# Mutational analysis of a minibinder against probable cold shock protein A

A lone tryptophan marked the binding site on bacterial probable cold shock protein A, sharing a stretch of β-sheet with a tyrosine and several phenylalanines. All structures and binding outcomes described here came from computation, not experiment.

Target sequence: MVQGTVKWFNAEKGYGFISREGGPDVFVHYSEIEGTGYRGLEEGEQVSFEITEGKKGPQASAVRKH

Starting minibinder, 85 residues: MTLEKLLNGFASAIASGYARDAELLIDMAEDAIRLLKKEGKKDLAKNFKKAAKKLRKIAKKGAEDSEEFEEVIEELQEAIDEVLN

Here is the predicted structure of the unmutated complex.
């Protein structure tokens, strides 16, 4: 489980990037955001997540807002 | 979305290793072209237009793990740097 800060999120397109210590920014798609209701992130939000290797590269999964 | 925020996100996509998603890079390049033209910076938009054309060919061929794709990634980074710096 990795901690990070939402660097940028495009709510219209449903994706963004999460900054973290010790590595490059991690891609996030809205479908990986856990919870009910609105599946989106805001710049500066603290999140925890897992990094998975997808066909297109590493991405965040099981993203939970703090 | 501002041009600066879009291009910072674009650079993050390239640096993150998620760059093998040609469709994402095309989408972001088209957004960059639109915003640059809105600011009257057509010369800078041309660099993203050329990269997007190459990316569409690469995606059509399924060549995202090619040397050709890596060259386009470098071109995109240079184009982004030219606008931001």
């Amino acid at each position: 489980m990795v901690q990070g800060t939402v660097k940028w999120f495009n709510a219209e397109k449903g994706y963004g990037f999460i900054s973290r210590e010790g590595g490059p920014d991690v891609f996030v798609h809205y479908s990986e955001i856990e919870g009910t209701g609105y599946r989106g992130l805001e710049e500066g939000e603290q999140v925890s997540f897992e990094i998975t290797e997808g066909k297109k590269g590493p991405q965040a999964s099981a993203v939970r807002k703090h | 979305m501002t041009l600066e925020k879009l291009l910072n996100g674009f650079a993050s996509a390239i640096a993150s290793g998620y760059a093998r998603d040609a469709e994402l890079l095309i989408d972001m390049a088209e957004d960059a072209i639109r915003l640059l033209k809105k600011e009257g910076k057509k010369d800078l938009a041309k660099n993203f237009k050329k990269a997007a054309k190459k990316l569409r060919k690469i995606a059509k061929k399924g060549a995202e793990d090619s040397e050709e794709f890596e060259e386009v990634i470098e071109e995109l980074q240079e184009a982004i740097d030219e606008v931001l710096n």

Initially, the tryptophan, target W8, lay against binder M1 and M28. The binder's first helix covered target F17, the following loop reached target F27 and K56, and the second helix faced target Y15 and K13. Each trial was compared with the working design, the best sequence up to that point.

## 1. M1I, Y18L and D21S

Together, M1I, Y18L and D21S were computed to be unfavorable. The binder's N-terminal M1 had rested on target W8 and N10, while loop residues Y18 and D21 both met target K56. The mutations removed a flexible side chain, a ring and a salt-bridging charge, and no reliable complex was predicted. Their separate effects were unknown.

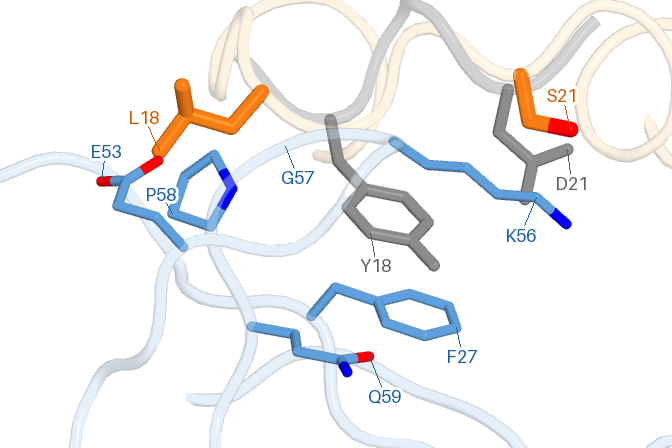
Y18L and D21S overlaid on the earlier pose near target F27, K56 and G57, with old side chains gray, new ones orange and target residues blue. Each close-up shows one of several predicted models, with close polar atoms joined by dashes; the discussion ignores those that don't recur across predictions.

## 2. D27K and M28V

The second-helix pair D27K and M28V was computed to be unfavorable. Binder D27 had formed a salt bridge with target K13 and a hydrogen bond with Y15, while binder M28 covered target W8 and Y15. The variant could not be placed confidently, but lysine plausibly repelled K13, and valine may have fallen short of the rings.

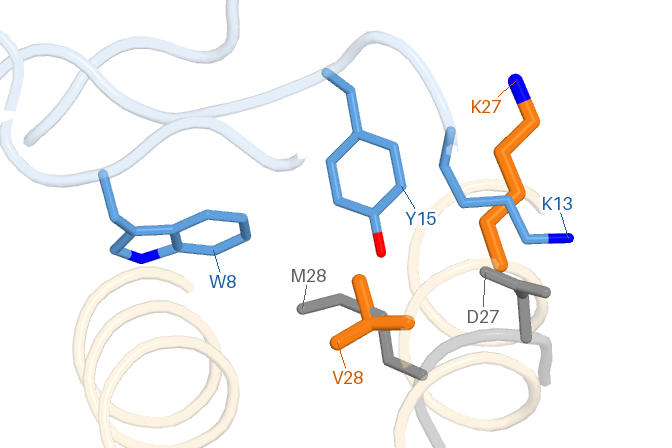
D27K and M28V beside target W8, K13 and Y15.

## 3. Y18F

Y18F was computed to be neutral and was not retained. In the binder's loop, phenylalanine lay against target F27, K56 and G57 just as tyrosine had, suggesting that the hydroxyl contributed little.

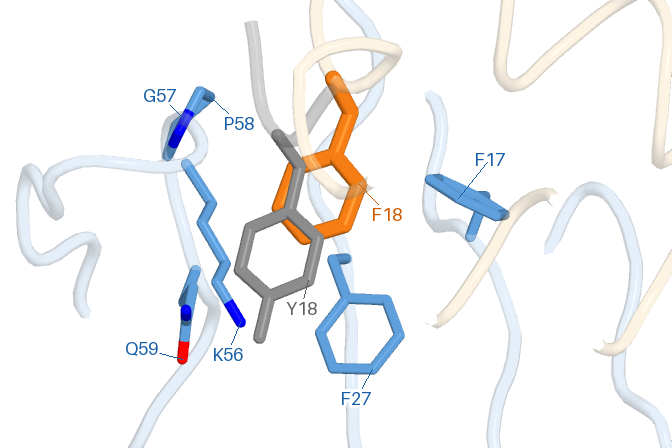
Y18F with target F27, K56, G57 and neighboring residues.

## 4. A15L

The computed effect of A15L, in the first helix, was neutral, so alanine stayed. Binder A15 had only grazed target P24, and leucine found no lasting partner. Binder S12 also lost its packing against target D25, apparently at little cost.

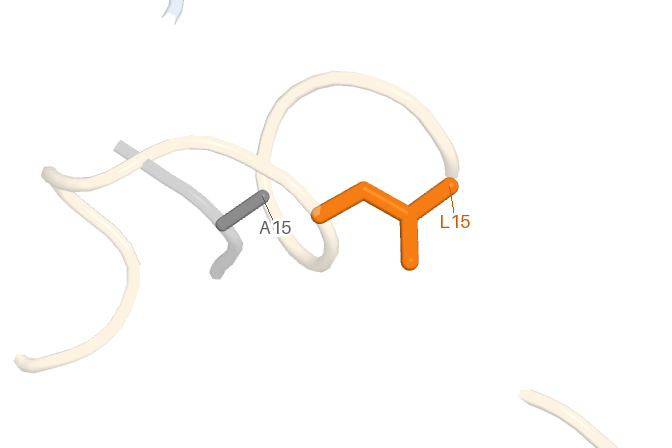
A15L, with no target residue near enough to be drawn.

## 5. Y18L and D31N

Combining Y18L with D31N was computed to be unfavorable. Leucine replaced the loop's ring against target F27, and asparagine removed the second-helix charge that had paired with target K13. Either loss could have mattered, and no dependable pose emerged.

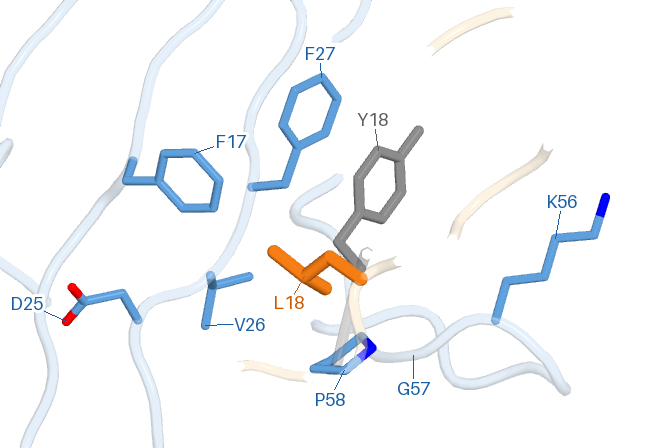
Y18L near target F17, F27, K56 and G57.

## 6. M1V and Y18E

M1V with Y18E was computed to be unfavorable, leaving the binding geometry uncertain. Valine shortened the terminal side chain that had reached target W8 and N10. Glutamate put a charge where a ring had met target F27, perhaps a poor trade because carboxylates are costly to strip of water.

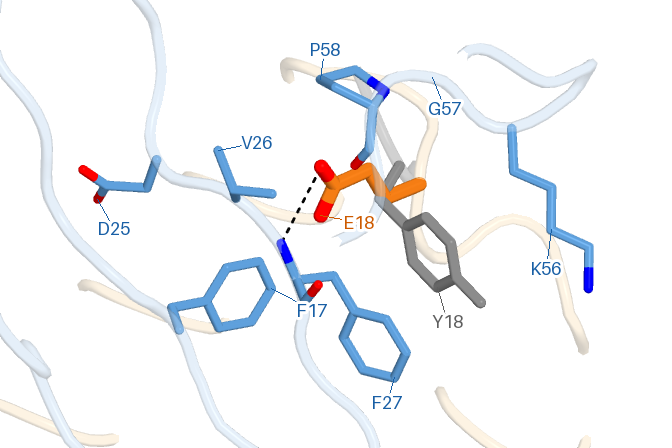
Y18E near target D25, F27, K56 and P58.

## 7. K5R, S16T and L24Y

The set K5R, S16T and L24Y was computed to be unfavorable. Binder K5 had paired with target E43, binder S16 had skimmed target F17 and D25, and binder L24, in the second helix, had nestled against target Y15 and F27. All three replacements were larger, so crowding was possible, although no trustworthy structure was available to show it.

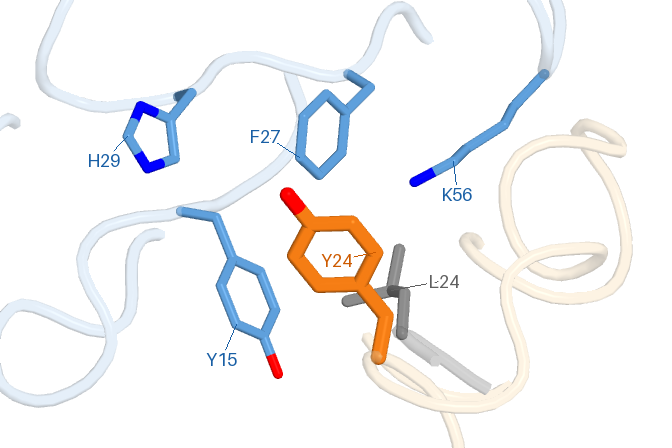
L24Y among target Y15, F27, H29 and K56.

## 8. K5L, S12R and M28R

Introducing K5L, S12R and M28R into the helices was computed to be unfavorable. Leucine could not keep the salt bridge to target E43. Bulky arginines replaced a serine hydrogen-bonded to target K7 and D25 and a methionine lying on target W8 and Y15. The complex was poorly defined, possibly reflecting added positive charge near the target's lysines.

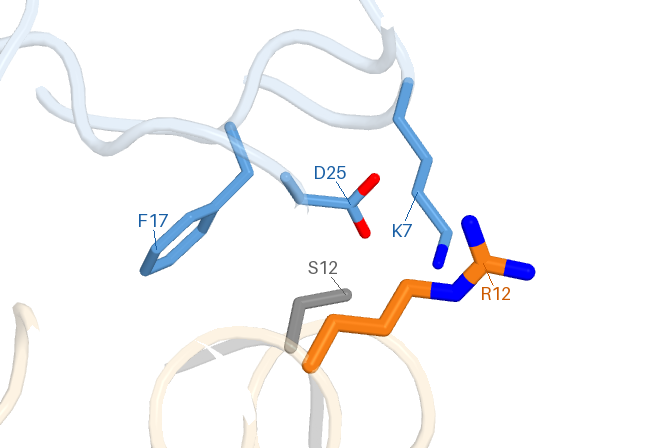
S12R overlaid on the earlier pose beside target K7, F17 and D25.

## 9. Y18H

Y18H was computed to be neutral, and the starting sequence remained the working design. Histidine lost the packing on target F27 and only brushed K56 and G57, while binder S12 stopped packing against target D25. These sparser contacts did not explain the unchanged outcome.

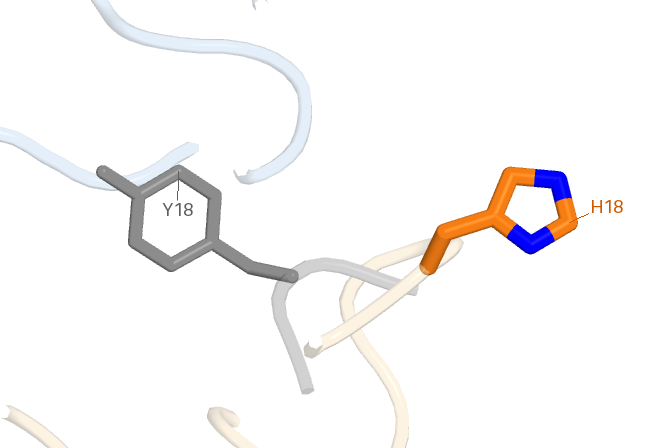
Y18H, with the old binder overlaid on the new pose and no target residue close enough to draw.

## 10. D21Q and D27Y

D21Q and D27Y were jointly computed to be unfavorable, with no convincing pose. The binder's aspartates, in the loop and second helix, had formed salt bridges with target K56 and K13 respectively. Their uncharged replacements probably complemented these lysines less well.

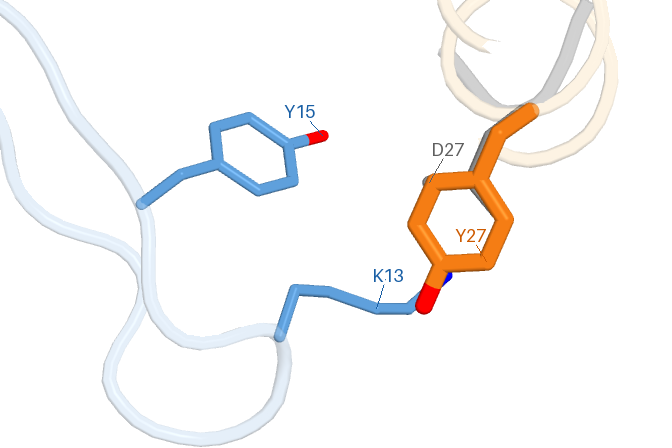
D27Y overlaid on the earlier pose beside target K13 and Y15.

## 11. A15F, G17S and Y18H

The combination of A15F, G17S and Y18H was computed to be strongly favorable and became the working design. Binder G17 had scarcely met the target. Serine now made a backbone-to-backbone hydrogen bond with target D25, bonded to the backbones of F27 and P58, and rested on P58. Binder H18 kept tyrosine's packing partners and added hydrogen bonds to the backbones of target G57 and P58, whereas binder F15 merely grazed target P24 and D25.

Elsewhere, binder K5 gained a backbone hydrogen bond to target W8, and binder S16 settled against target F17 and D25. Binder S12 lost its bond to target K7 and its packing on D25, and binder D27 lost its bond to target Y15. Since Y18H alone had been neutral, the gain apparently required at least one accompanying mutation, plausibly through the loop's new hydrogen bonds.

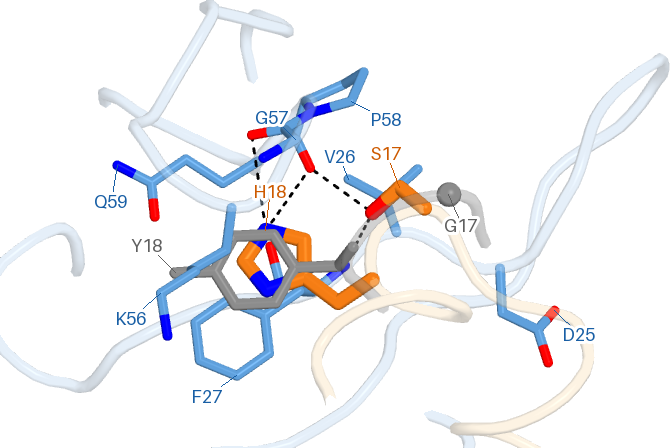
Y18H and G17S with target D25, F27, G57 and P58.

## 12. K5Y, S17I and H18S

K5Y, S17I and H18S were computed to be strongly unfavorable as a group, and the binder could not be reliably positioned. Tyrosine removed the charge facing target E43. In the loop, isoleucine offered no hydroxyl to the target backbone, and serine lacked a ring to lay against target F27. Any of these could have contributed.

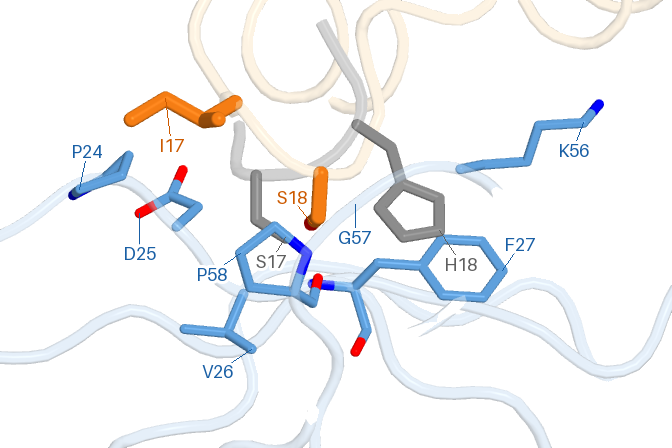
H18S and S17I overlaid on the earlier pose near target D25, F27 and P58.

## 13. M1T and S17V

Pairing M1T with S17V was computed to be highly unfavorable. Threonine offered target W8 less nonpolar surface, and valine put a branched hydrocarbon where serine had bonded to the backbones of target F27 and P58. No firm pose resulted. A need for a small polar residue at binder position 17 would fit both this trial and the previous one, though neither isolated it.

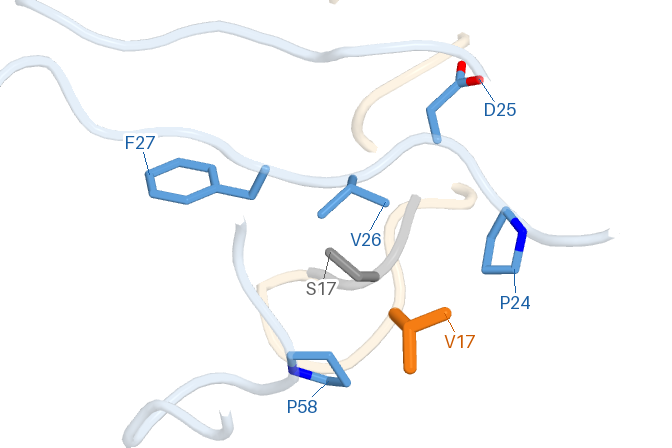
S17V overlaid on the earlier pose beside target D25, F27 and P58.

## 14. D21N and K41R

The computed effect of D21N with K41R was strongly unfavorable, and the complex was unresolved. Binder K41, in another loop, had made no persistent target contact, whereas D21 had formed a salt bridge with target K56. Losing that charge was the likelier cause, although an indirect effect of arginine remained possible.

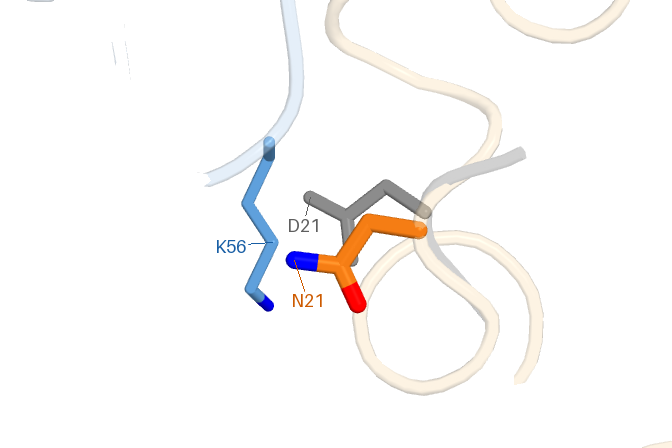
D21N overlaid on the earlier pose next to target K56.

## 15. K5I

K5I was computed to be strongly unfavorable. The first-helix lysine had provided a salt bridge to target E43 and a backbone hydrogen bond to W8. Isoleucine, uncharged and β-branched, may have both removed the attraction and disturbed the helix, but the predicted arrangement was too uncertain to tell.

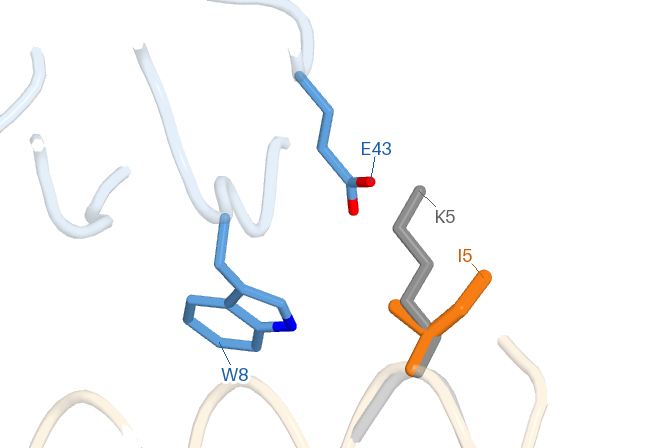
K5I overlaid on the earlier pose near target W8 and E43.

## 16. L6Q

L6Q, in the first helix, was computed to be favorable and was carried forward. Leucine had lightly touched target W8, and glutamine brushed both W8 and N10. Binder M28 also regained packing against target Y15. An amide may have suited this polar margin better, although such light contacts explained little.

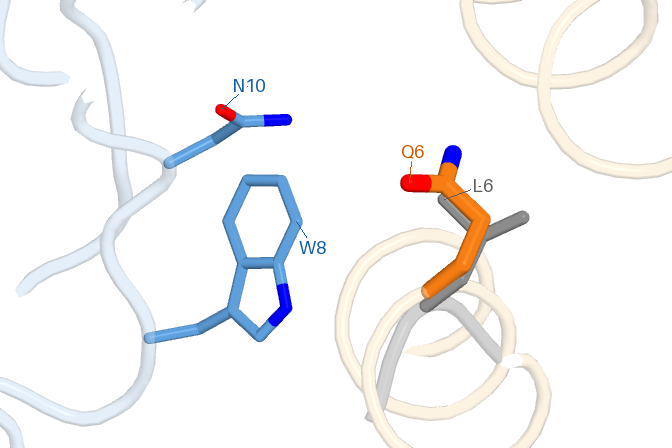
L6Q beside target W8 and N10.

## 17. A13G

A13G was computed to be highly unfavorable, yielding no credible pose. The first-helix alanine had pressed against target F17. Glycine removed its methyl group and added backbone flexibility, either of which might have been costly in this sequence.

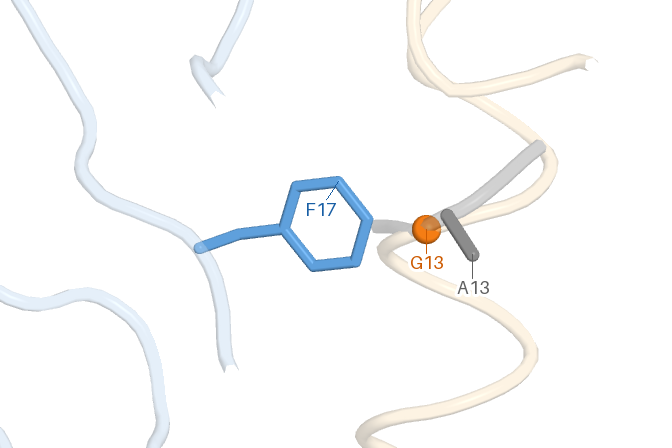
A13G next to target F17.

## 18. F10L and A13G

Made together, F10L and A13G were computed to be favorable, and both entered the working design. Neither residue at binder position 10, in the first helix, contacted the target steadily. Binder G13 only skimmed target F17, against which binder M28 now packed. Because A13G alone had been so costly, its effect evidently depended on position 10. The smaller leucine perhaps let the helices repack, bringing methionine to the ring.

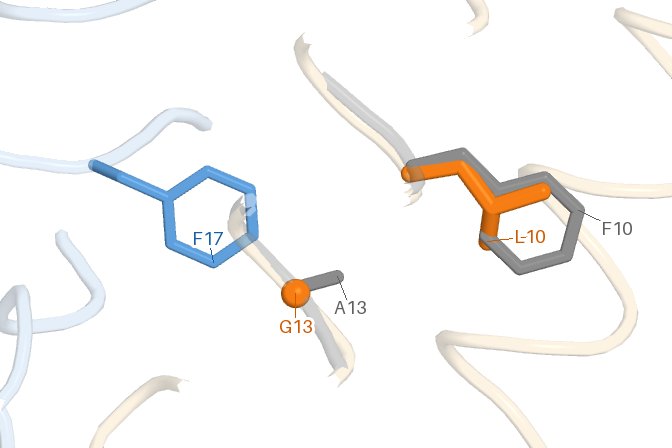
A13G and F10L with target F17.

## 19. S12H, F15Y and D27T

The triple mutation S12H, F15Y and D27T was computed to be strongly unfavorable and was discarded. In the working design, binder S12 again bonded to target K7 and lay on F17, binder D27 engaged target K13 and Y15, and binder F15 remained peripheral. Histidine may have crowded the serine's site, and threonine could not form the salt bridge, but no secure pose was obtained to check either explanation.

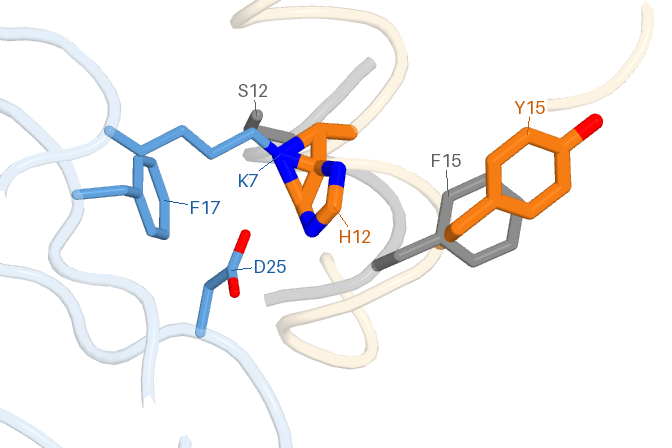
S12H and F15Y near target K7, F17 and D25.

## The resulting design and the target's preferences

The best design came from trial 18 and carried L6Q, F10L, A13G, A15F, G17S and Y18H. It was computed to be far more favorable than the start, with a confidently predicted interface.

Final sequence: MTLEKQLNGLASGIFSSHARDAELLIDMAEDAIRLLKKEGKKDLAKNFKKAAKKLRKIAKKGAEDSEEFEEVIEELQEAIDEVLN

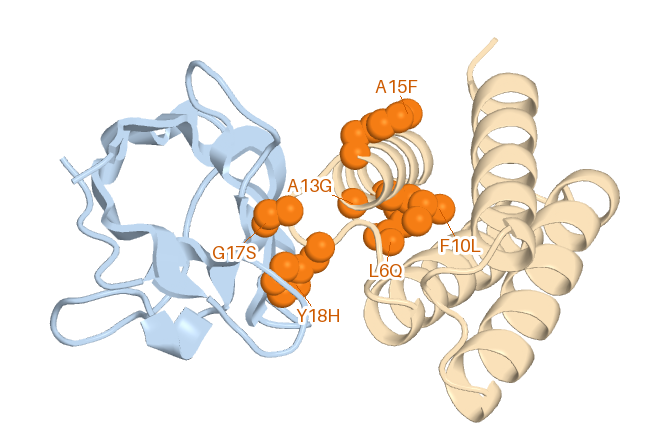
The final complex, with the target pale blue, the binder pale orange and side chains differing from the start as orange spheres.

The predictions favored nonpolar side chains at binder M1, L24 and M28, covering target W8, Y15, F17 and F27. In the loop, they favored a small polar S17 and a hydrogen-bonding ring at H18, which engaged the target backbone at D25, F27, G57 and P58. Small serines at binder positions 12 and 16 fitted against target F17.

Around this center, binder acids met target lysines: D21 and E23 paired with K56, and D27 and D31 with K13. Lysine was preferred at binder position 5, although its salt bridge to target E43 was absent from the final model, and glutamine was preferred to leucine at position 6.

The predictions disfavored variants that removed the tested acids, placed branched hydrocarbons at binder positions 5 or 17, enlarged position 12 or lost the ring at 18, though most of this evidence came from combined mutations. Glycine at binder position 13 was favored only alongside leucine at position 10.